The starting design is a helical minibinder of 91 residues, and its target is a DUF3298 domain-containing protein from Eikenella.

Target sequence: MRIRLLPLVSALLLAACGQPAADSPNTASSASDTGTASQPAAGTTAPVLATASRDFFRQKRCVQKNDYCAETSLTLPDTGQAWLDQLLKQKLYESYSTKEKPVRNDEELRQAYQQIQNDLYEIVQYSAEEKSALGQYNNQTDQVHFLYQRGNTAVFEFSHDEYTGGAHGQYSSRYLMVDLNKQQALGLQDIIRPGQQGKLKEKLKEAYDQYQQQCSCLNGKPELTENFIFSTDGIEFRYPPYEISGFAYGEIKLVVYWNWLEDIIKPEYLWKSPQPSSQQ

Starting binder: MSEELLSFMKFLIERMGDEKDKEYVSELFDEILETELTAEELEEAADKVGAEGSPLIRAFIKVLIALYEHYDDDYEEFKELIQELKEYLEK

Predicted complex (target, then binder):
């Protein structure tokens, strides 16, 4: 058994391998039904978010004609909602902020990315001078992706992709759900009814046990994580590689289905289908 | 070839300005010296550091794994090199 030696504070999202499923839940971005078919929902209909992206930071520096290169980039969404774009950047400020170098605004975030690029370039320069392949290519590609909007919630993926030599790169994803009506990020405490966290943990354990029975691949514990999204099936809890499994199994997805969540999740976050038979 | 890996790791140590990174490396050295880590445990450490570490510490861990693999059947010799690096870190 290995005891963790290193801090678990994740400033960056990382997955070593195992892409997120190639078919992300791509349900048509809030494909609006015809206005005549919509059922009354709590609150107002949120605006449809734009899908554009912008480079926030991008540098590539090479020596010896492109034989040795360092590249750093951050891509951000442009959702058409200034408050949301700022909320997403605030998460990045928090991720890159340290006691010695707080990150509180765009200028300081760019300085953090500039430092990353400078560090990568120093490694590349050393490797070129020593004619070593150990640090020949170094890169970090960070992206905040708008994945989809479902009614009044939107889901974003904070992806981190890096290569600093060796046999493989590192890749990770973290997810953020946002309530567009309340204009806030959603954590577990925001969606769970008072007193119901224990029941959610029990359902997560059932999902864990079923997953483990099928794959025999899990080696952690089914702890609730803030790394979750809503999907058509239910709440999906996402565990990066090594969190509850070995490297070869990639990101683990544990699903707690909607029909088990009615007493657990606040009514405004339940997905309701017009199916009459869900009472069993 | 081990000299190239060791020189690269010393270069990375010299460039680590962040005390958090130095503390992290020091704790990792202590674990290596106190126990016998497997290749999987070192790879897991690399993945965790990659999510949370600076580029310098990420590169350091990748080179550390390469050093470990060079000595994959002689953990005591690996520990001797780690002791040398720990002394270098502390100077």
């Amino acid at each position: 058994m290995r005891i963790r030696l290193l801090p678990l504070v994740s400033a960056l999202l990382l997955a070593a391998c195992g892409q997120p499923a190639a078919d992300s839940p791509n349900t048509a971005s809030s494909a609006s039904d015809t206005g005549t078919a919509s059922q009354p929902a709590a609150g107002t209909t949120a605006p449809v978010l734009a899908t554009a992206s912008r480079d926030f930071f991008r540098q590539k520096r090479c020596v010896q004609k492109n034989d040795y290169c360092a590249e750093t980039s951050l891509t951000l969404p442009d959702t058409g909602q200034a408050w949301l774009d700022q909320l997403l950047k605030q998460k990045l400020y928090e991720s890159y902020s340290t006691k010695e170098k707080p990150v509180r605004n765009d200028e300081e975030l760019r300085q953090a990315y500039q430092q990353i690029q400078n560090d990568l370039y120093e490694i590349v320069q050393y490797s070129a001078e020593e004619k070593s392949a150990l640090g020949q290519y170094n890169n970090q590609t960070d992206q905040v992706h708008f994945l989809y909007q479902r009614g009044n919630t939107a889901v974003f993926e904070f992806s981190h992709d890096e290569y600093t030599g060796g046999a493989h790169g590192q890749y990770s994803s973290r997810y953020l759900m946002v309530d567009l009506n309340k204009q806030q990020a959603l954590g577990l405490q925001d969606i769970i009814r008072p007193g119901q966290q224990g029941k959610l943990k029990e359902k997560l354990k059932e999902a864990y046990d079923q997953y483990q029975q099928q794959c025999s691949c899990l080696n952690g514990k089914p702890e609730l994580t803030e790394n979750f999204i809503f999907s058509t099936d239910g709440i999906e809890f996402r565990y990066p590689p090594y969190e509850i499994s070995g490297f070869a199994y990639g990101e683990i997805k544990l699903v707690v289905y909607w029909n088990w969540l009615e007493d657990i999740i606040k009514p405004e976050y339940l997905w309701k289908s017009p199916q009459p038979s869900s009472q069993q | 070839m081990s000299e190239e890996l060791l020189s690269f790791m010393k270069f990375l140590i010299e460039r680590m300005g962040d005390e958090k990174d130095k503390e992290y490396v020091s704790e990792l050295f202590d674990e290596i010296l106190e126990t016998e880590l497997t290749a999987e445990e070192l790879e897991e450490a690399a993945d965790k550091v990659g999510a949370e570490g600076s580029p310098l510490i990420r590169a350091f861990i990748k080179v550390l794994i390469a050093l470990y693999e060079h000595y994959d059947d002689d953990y005591e010799e690996f520990k001797e090199l780690i002791q040398e690096l720990k002394e270098y870190l502390e100077k």

The binder's first and fourth helices lie against a helix of the target. Binder Phe8, Phe11 and Leu12 cover the patch around target Ile123 and Tyr126, while binder Pro55 and Leu56 sit around target Asp119. Nearby, binder Glu44 and Asp47, on the third helix, rest against target Tyr242. All structures and binding effects here are model predictions, and none is an experimental measurement.

Each mutant is compared with the parent sequence, meaning the best design so far. Substitutions always refer to the binder.

## Reversing the charge at 47

What does Glu31Asn/Asp47Lys/Glu52Leu/Leu56His do? The combination is predicted to be tolerated, with no real change in affinity. Lys47 stays against target Tyr242 but loses the aspartate's hydrogen bond to target Gln170. His56 keeps the leucine's contacts with target Asp119 and Ile123 and adds a hydrogen bond to target Glu122. Positions 31 and 52 lose their faint contacts, and the pose shifts. Gains and losses may cancel, and the starting design remains the parent.

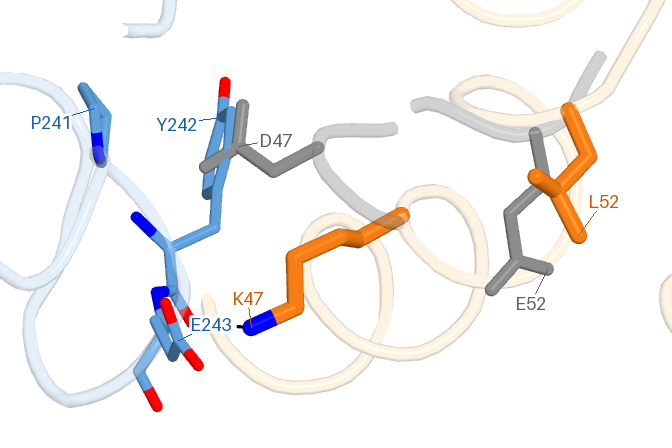
Asp47Lys and Glu52Leu near target Pro241, Tyr242 and Glu243, with the old binder laid onto the new pose, old side chains in gray, new ones in orange and target residues in blue. These views use one predicted model apiece and draw its polar contacts as dashes; a bond that most other predictions lack is treated as absent in the text.

## Methionine for proline

How does Glu31Arg/Glu43Tyr/Glu52Met/Pro55Met fare? Predicted affinity falls steeply, and the mutant has no reliable pose. The three glutamates only graze the target in the parent, whereas Pro55 nestles against target Ile116, Asp119 and Leu120. A long methionine may not fit where that compact ring sits, though the other substitutions could share the blame.

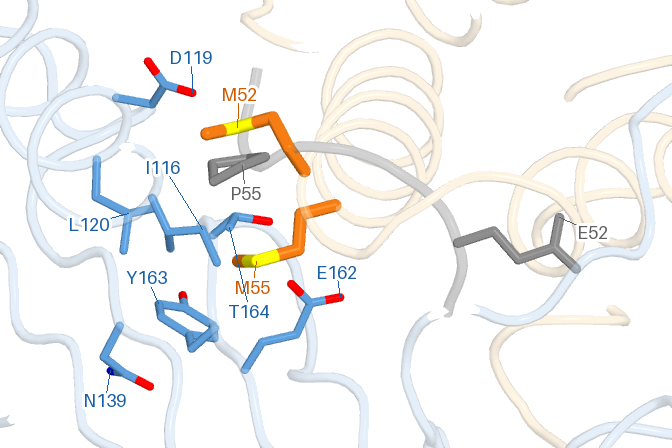
Pro55Met and Glu52Met, laid onto the parent's pose, with target residues including Ile116, Asp119 and Leu120.

## An isomer at 12

Can Leu12Ile stand in for the original? This small change is predicted to be damaging. Ile12 still meets target Ile123, but the pose shifts and binder Phe8 loses target Leu134. New contacts from binder Lys62 and Ala66 evidently do not compensate. Isoleucine branches closer to the backbone than leucine, which may alter how the helix settles.

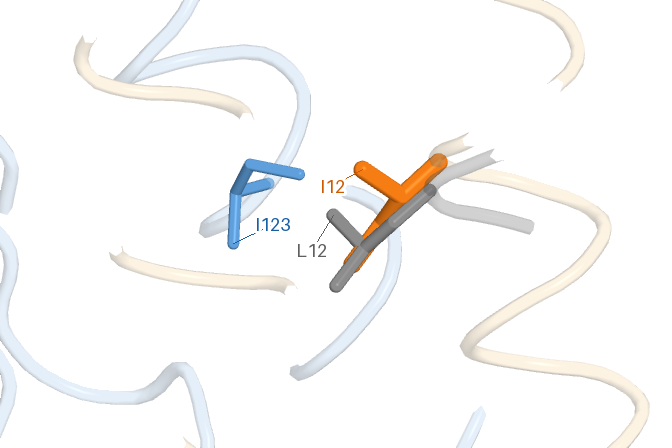
Leu12Ile beside target Ile123.

## Methionine at 15, with company

What follows from Arg15Met/Leu28Ala/Glu31Phe/Glu44Asp? Affinity is predicted to fall. Met15 lies against target Asp119, Glu122 and Ile123 but cannot make the arginine's salt bridge to Glu122. The shorter Asp44 only brushes target Tyr242, and neither Ala28 nor Phe31 finds a lasting partner. The pose shifts, and binder Leu56 loses target Ile123. The missing salt bridge is one plausible cause among several.

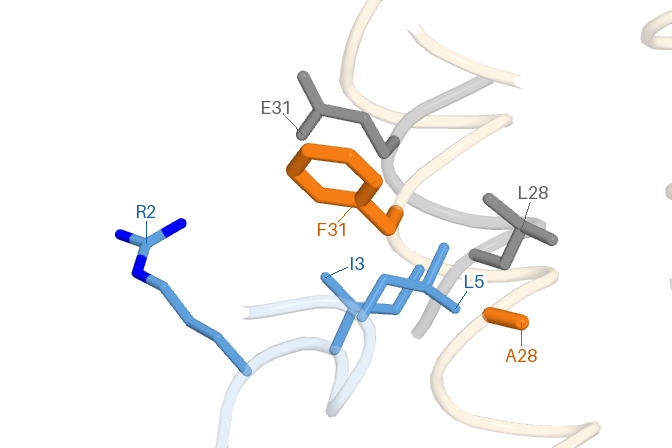
Glu31Phe and Leu28Ala near target Arg2, Ile3 and Leu5.

## Leucines in the third helix

And Arg15Asn/Ala45Leu/Ala51Leu/Glu52Ser? This set is predicted to be severely damaging, and no dependable pose emerges. Asn15 removes the charge that paired with target Glu122. The other positions have little or no target contact in the parent, so the bulkier leucines might instead disturb the binder's own packing. These effects cannot be separated.

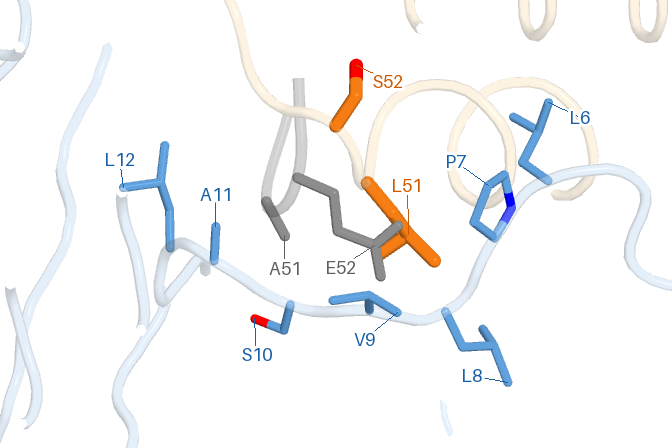
Glu52Ser and Ala51Leu, laid onto the parent's pose, near target Leu6 through Leu12.

## A flexible chain at 8

What happens with Phe8Met alone? Predicted affinity holds about level. The phenylalanine spans target Ile123, Tyr126 and Leu134, while methionine keeps only Tyr126, adding a backbone hydrogen bond to it. Elsewhere, binder Leu12 loses target Ile123 and binder Asp47 loses its hydrogen bond, but binder Gly50 gains a backbone hydrogen bond to target His160. An aromatic ring seems dispensable here. The parent is unchanged.

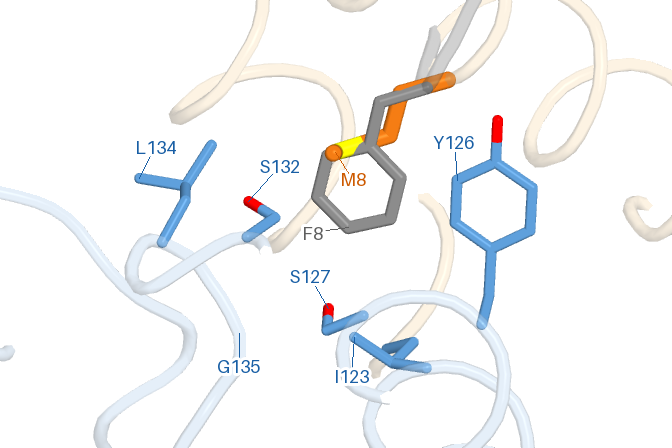
Phe8Met with target residues including Ile123, Tyr126 and Leu134.

## Substitutions across three helices

Where does Phe8Met/Ala51Lys/Leu56His/Lys62Gln lead? Predicted affinity rises, and this mutant becomes the parent sequence. Met8 rests on target Tyr126, and His56 again adds a hydrogen bond to target Glu122 while keeping the leucine's contacts. Gln62 trades the lysine's contacts with target His168 and Gln170 for target Thr164 and Gly165. Lys51, like the alanine before it, only skims the target.

Binder Phe11 and Arg15 also settle against target Glu122, surrounding that acid more fully. This may help, but no single substitution can take the credit: Met8 was neutral alone, and His56 appeared in an earlier neutral combination.

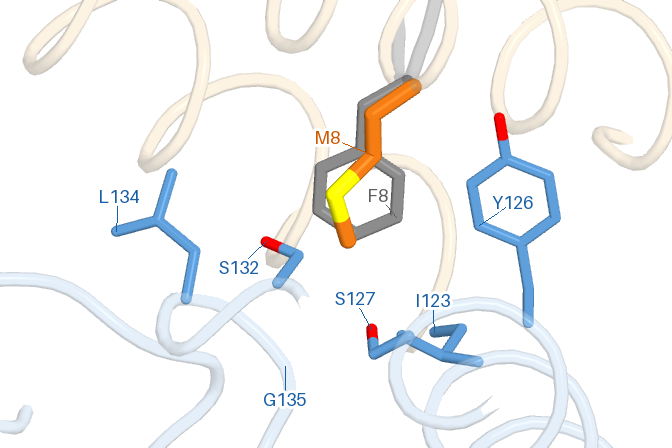
Phe8Met in the combined mutant, with target residues including Ile123, Tyr126 and Leu134.

## A ring at 12

What is the effect of Leu12Phe? Predicted affinity drops sharply. Phe12 still touches target Ile123, and binder Met8 and Leu28 even gain contacts, so the contacts do not explain the loss. Since isoleucine also did worse, the site probably needs leucine's particular shape as well as its hydrophobicity.

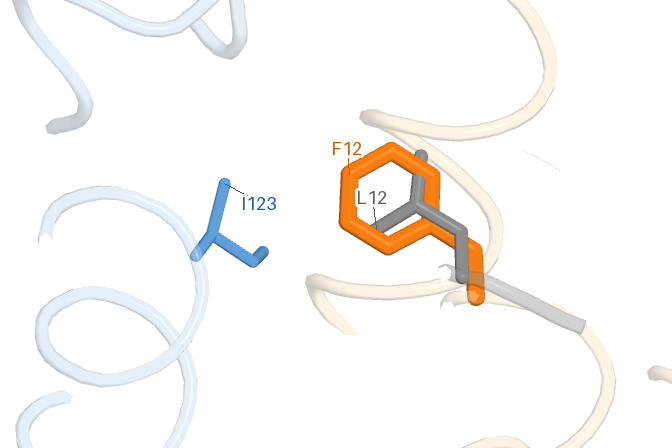
Leu12Phe beside target Ile123.

## A longer acid at 47

Does Asp47Glu make a difference? It is predicted to be tolerated, with no clear gain. The extra methylene lets Glu47 reach target Gln170 as well as Tyr242, while binder Glu41 loses target Arg2. With lysine also accepted in an earlier combination, this position appears permissive. The parent keeps Asp47.

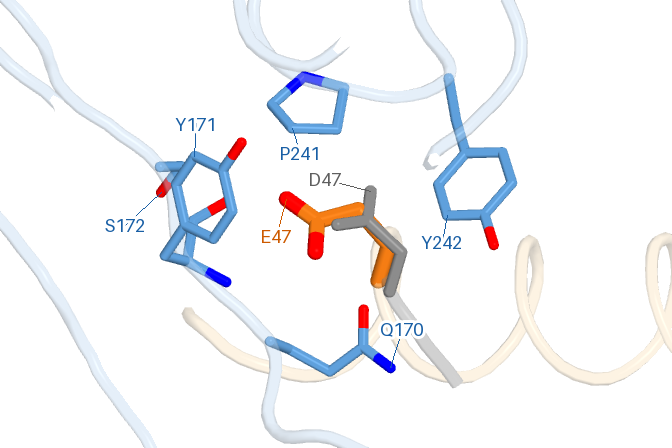
Asp47Glu with target residues including Gln170 and Tyr242.

## Changes along the middle helices

How about Glu31Leu/Ala46Ser/Lys48Met/Val63Ile? Together they are predicted to be damaging. Ser46 gains a hydrogen bond to target Gln170 and Met48 meets target Leu5. Leu31 keeps target Leu5 but loses target Arg4, and Ile63 gives up the valine's contact with target Leu134. The pose shifts, with binder Arg58 leaving target Thr164 and binder Ala59 leaving target Ile123. The new contacts may come at the expense of the fourth helix's fit.

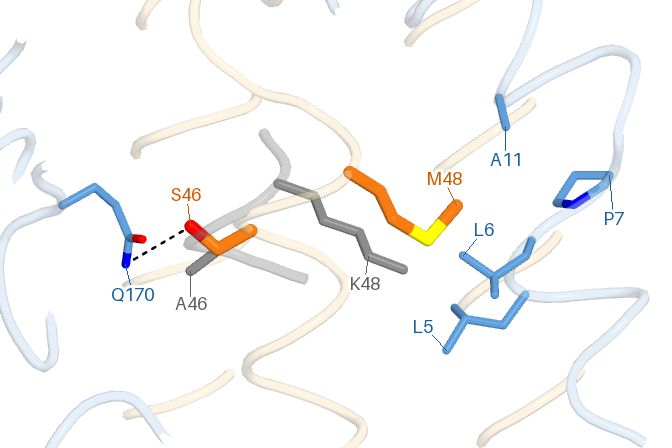
Lys48Met and Ala46Ser with target residues including Leu5, Leu6 and Gln170.

## Leucine at 43

What does Glu43Leu bring? Predicted affinity falls. In the parent, Glu43 hydrogen-bonds to target His168. Leucine lies against that histidine and target Tyr242 but has no polar group to keep the bond, and the pose shifts. A polar partner seems to suit His168 better than extra hydrophobic surface does.

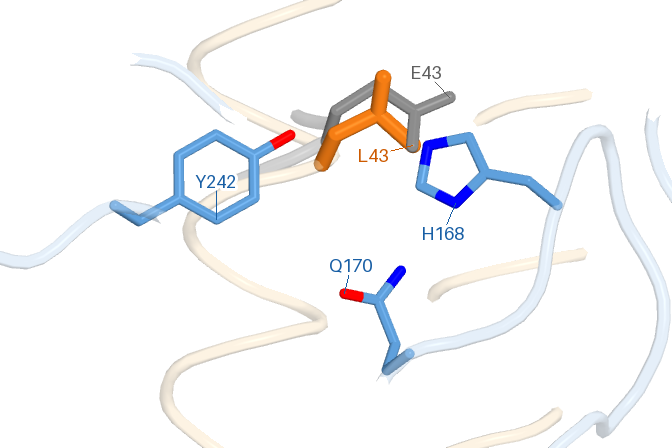
Glu43Leu with target His168, Gln170 and Tyr242.

## Aspartate at 11

How does the design respond to Phe11Asp? The substitution is predicted to be highly damaging, leaving no trustworthy pose. Phe11 lies across target Glu122 and Tyr126. Aspartate removes that broad surface and would put a negative charge beside the glutamate, and both effects probably contribute.

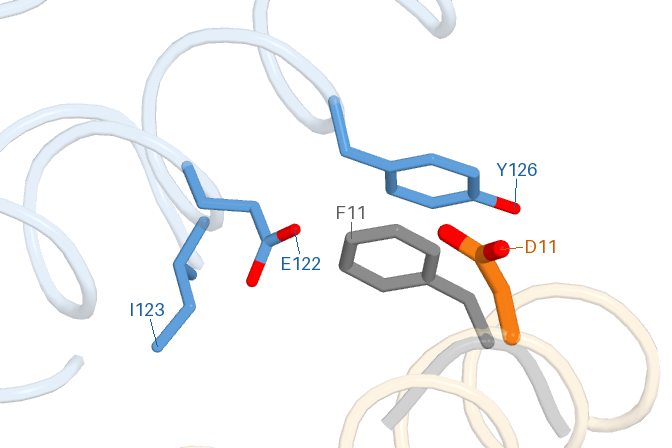
Phe11Asp, laid onto the parent's pose, with target Glu122, Ile123 and Tyr126.

## Isoleucine at 27

Does Glu27Ile matter? Predicted affinity is essentially unchanged. Glu27 has no steady partner in the parent, while isoleucine reaches target Leu8 and binder Glu4 gains a hydrogen bond to target Ser132. Such peripheral contacts appear to add little, and the substitution is not kept.

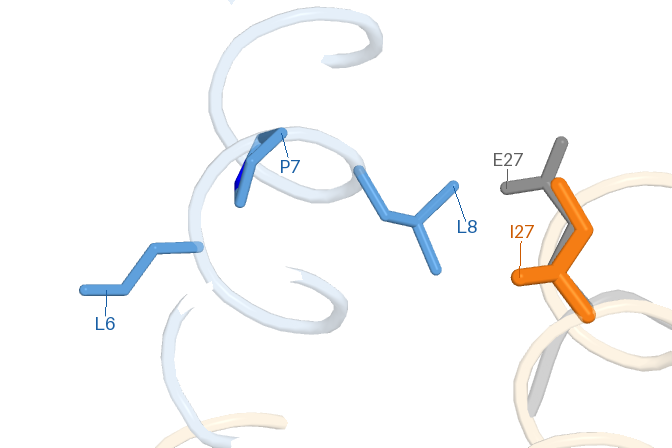
Glu27Ile near target Leu6, Pro7 and Leu8.

## Valine at 52

What comes of Glu52Val? It is predicted to be tolerated. Glu52 lies against target Val9, Ser10 and Leu13, whereas the shorter valine only grazes target Leu13 and Ala16. Binder Gln62 also picks up target Gly166. Contact with the target's N-terminal stretch again seems to count for little, and the parent stands.

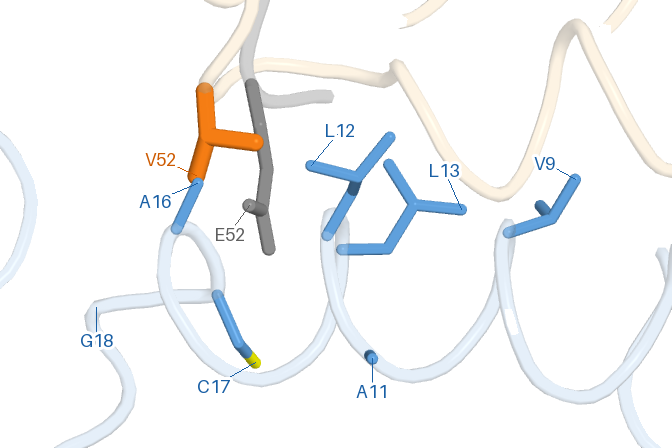
Glu52Val with target residues including Val9, Leu13 and Ala16.

## Lysine at 7

What does Ser7Lys change? It is predicted to be advantageous and is carried into the parent sequence. Ser7 has a backbone hydrogen bond to target Tyr126, while Lys7 forms a salt bridge with target Glu130. As the only substitution, it earns the credit, most likely because its long, positive side chain reaches an acid that serine cannot.

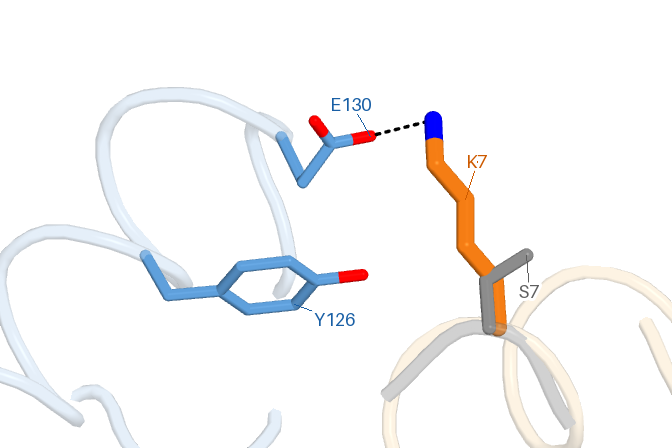
Ser7Lys with target Tyr126 and Glu130.

## Lysine for arginine at 58

How does Lys20Glu/Glu44Lys/Arg58Lys/Tyr88Val compare? Affinity is predicted to decline. Lys58 stays against target Glu162 and Thr164 and forms a salt bridge with Glu162, but loses the arginine's hydrogen bond to target Gln140. Lys44 keeps target Tyr242, Glu20 and Val88 have no steady target contacts, and the pose shifts. Arginine's broader head may bridge this site better, although losing Tyr88 could also affect the binder's fold. The parent is retained.

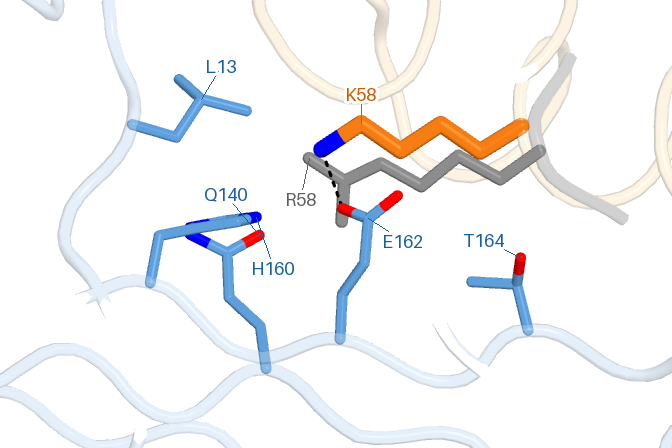
Arg58Lys with target residues including Gln140, Glu162 and Thr164.

## What this target wants

The best design carries Ser7Lys/Phe8Met/Ala51Lys/Leu56His/Lys62Gln. Its predicted affinity is far above that of the start, and its interface is modelled with confidence.

Final binder: MSEELLKMMKFLIERMGDEKDKEYVSELFDEILETELTAEELEEAADKVGKEGSPHIRAFIQVLIALYEHYDDDYEEFKELIQELKEYLEK

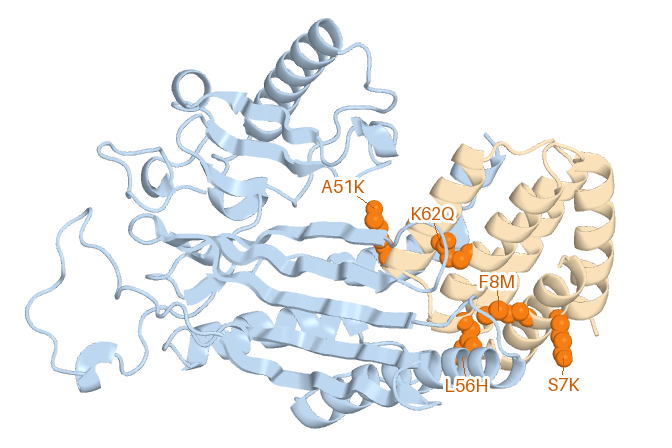
The final complex, with the target in pale blue, the binder in pale orange and the side chains that differ from the start as orange spheres.

The predictions favor a well-fitted hydrophobic patch over target Ile123 and Tyr126. Binder Phe11 and Leu12 have the clearest support, while position 8 accepts phenylalanine or methionine. Binder Pro55 fills the site beside target Ile116 and Leu120, though it was never changed alone.

Around that patch, the predictions favor positive and hydrogen-bonding partners for the target's polar groups. Binder Lys7 pairs with target Glu130, and binder Glu43 with target His168, both supported by single substitutions. Binder Arg15 and His56 at target Glu122, Arg58 at target Gln140 and Glu162, and Gln62 at target Gly165 are supported only by combinations.

Binder positions 27, 47 and 52 look more forgiving. The changes to avoid, by these predictions, are an acid at 11, isoleucine or phenylalanine at 12, and trading the hydrogen bond at 43 for hydrophobic contact. Extra contacts at the periphery offer little in these models, especially when the central helices shift.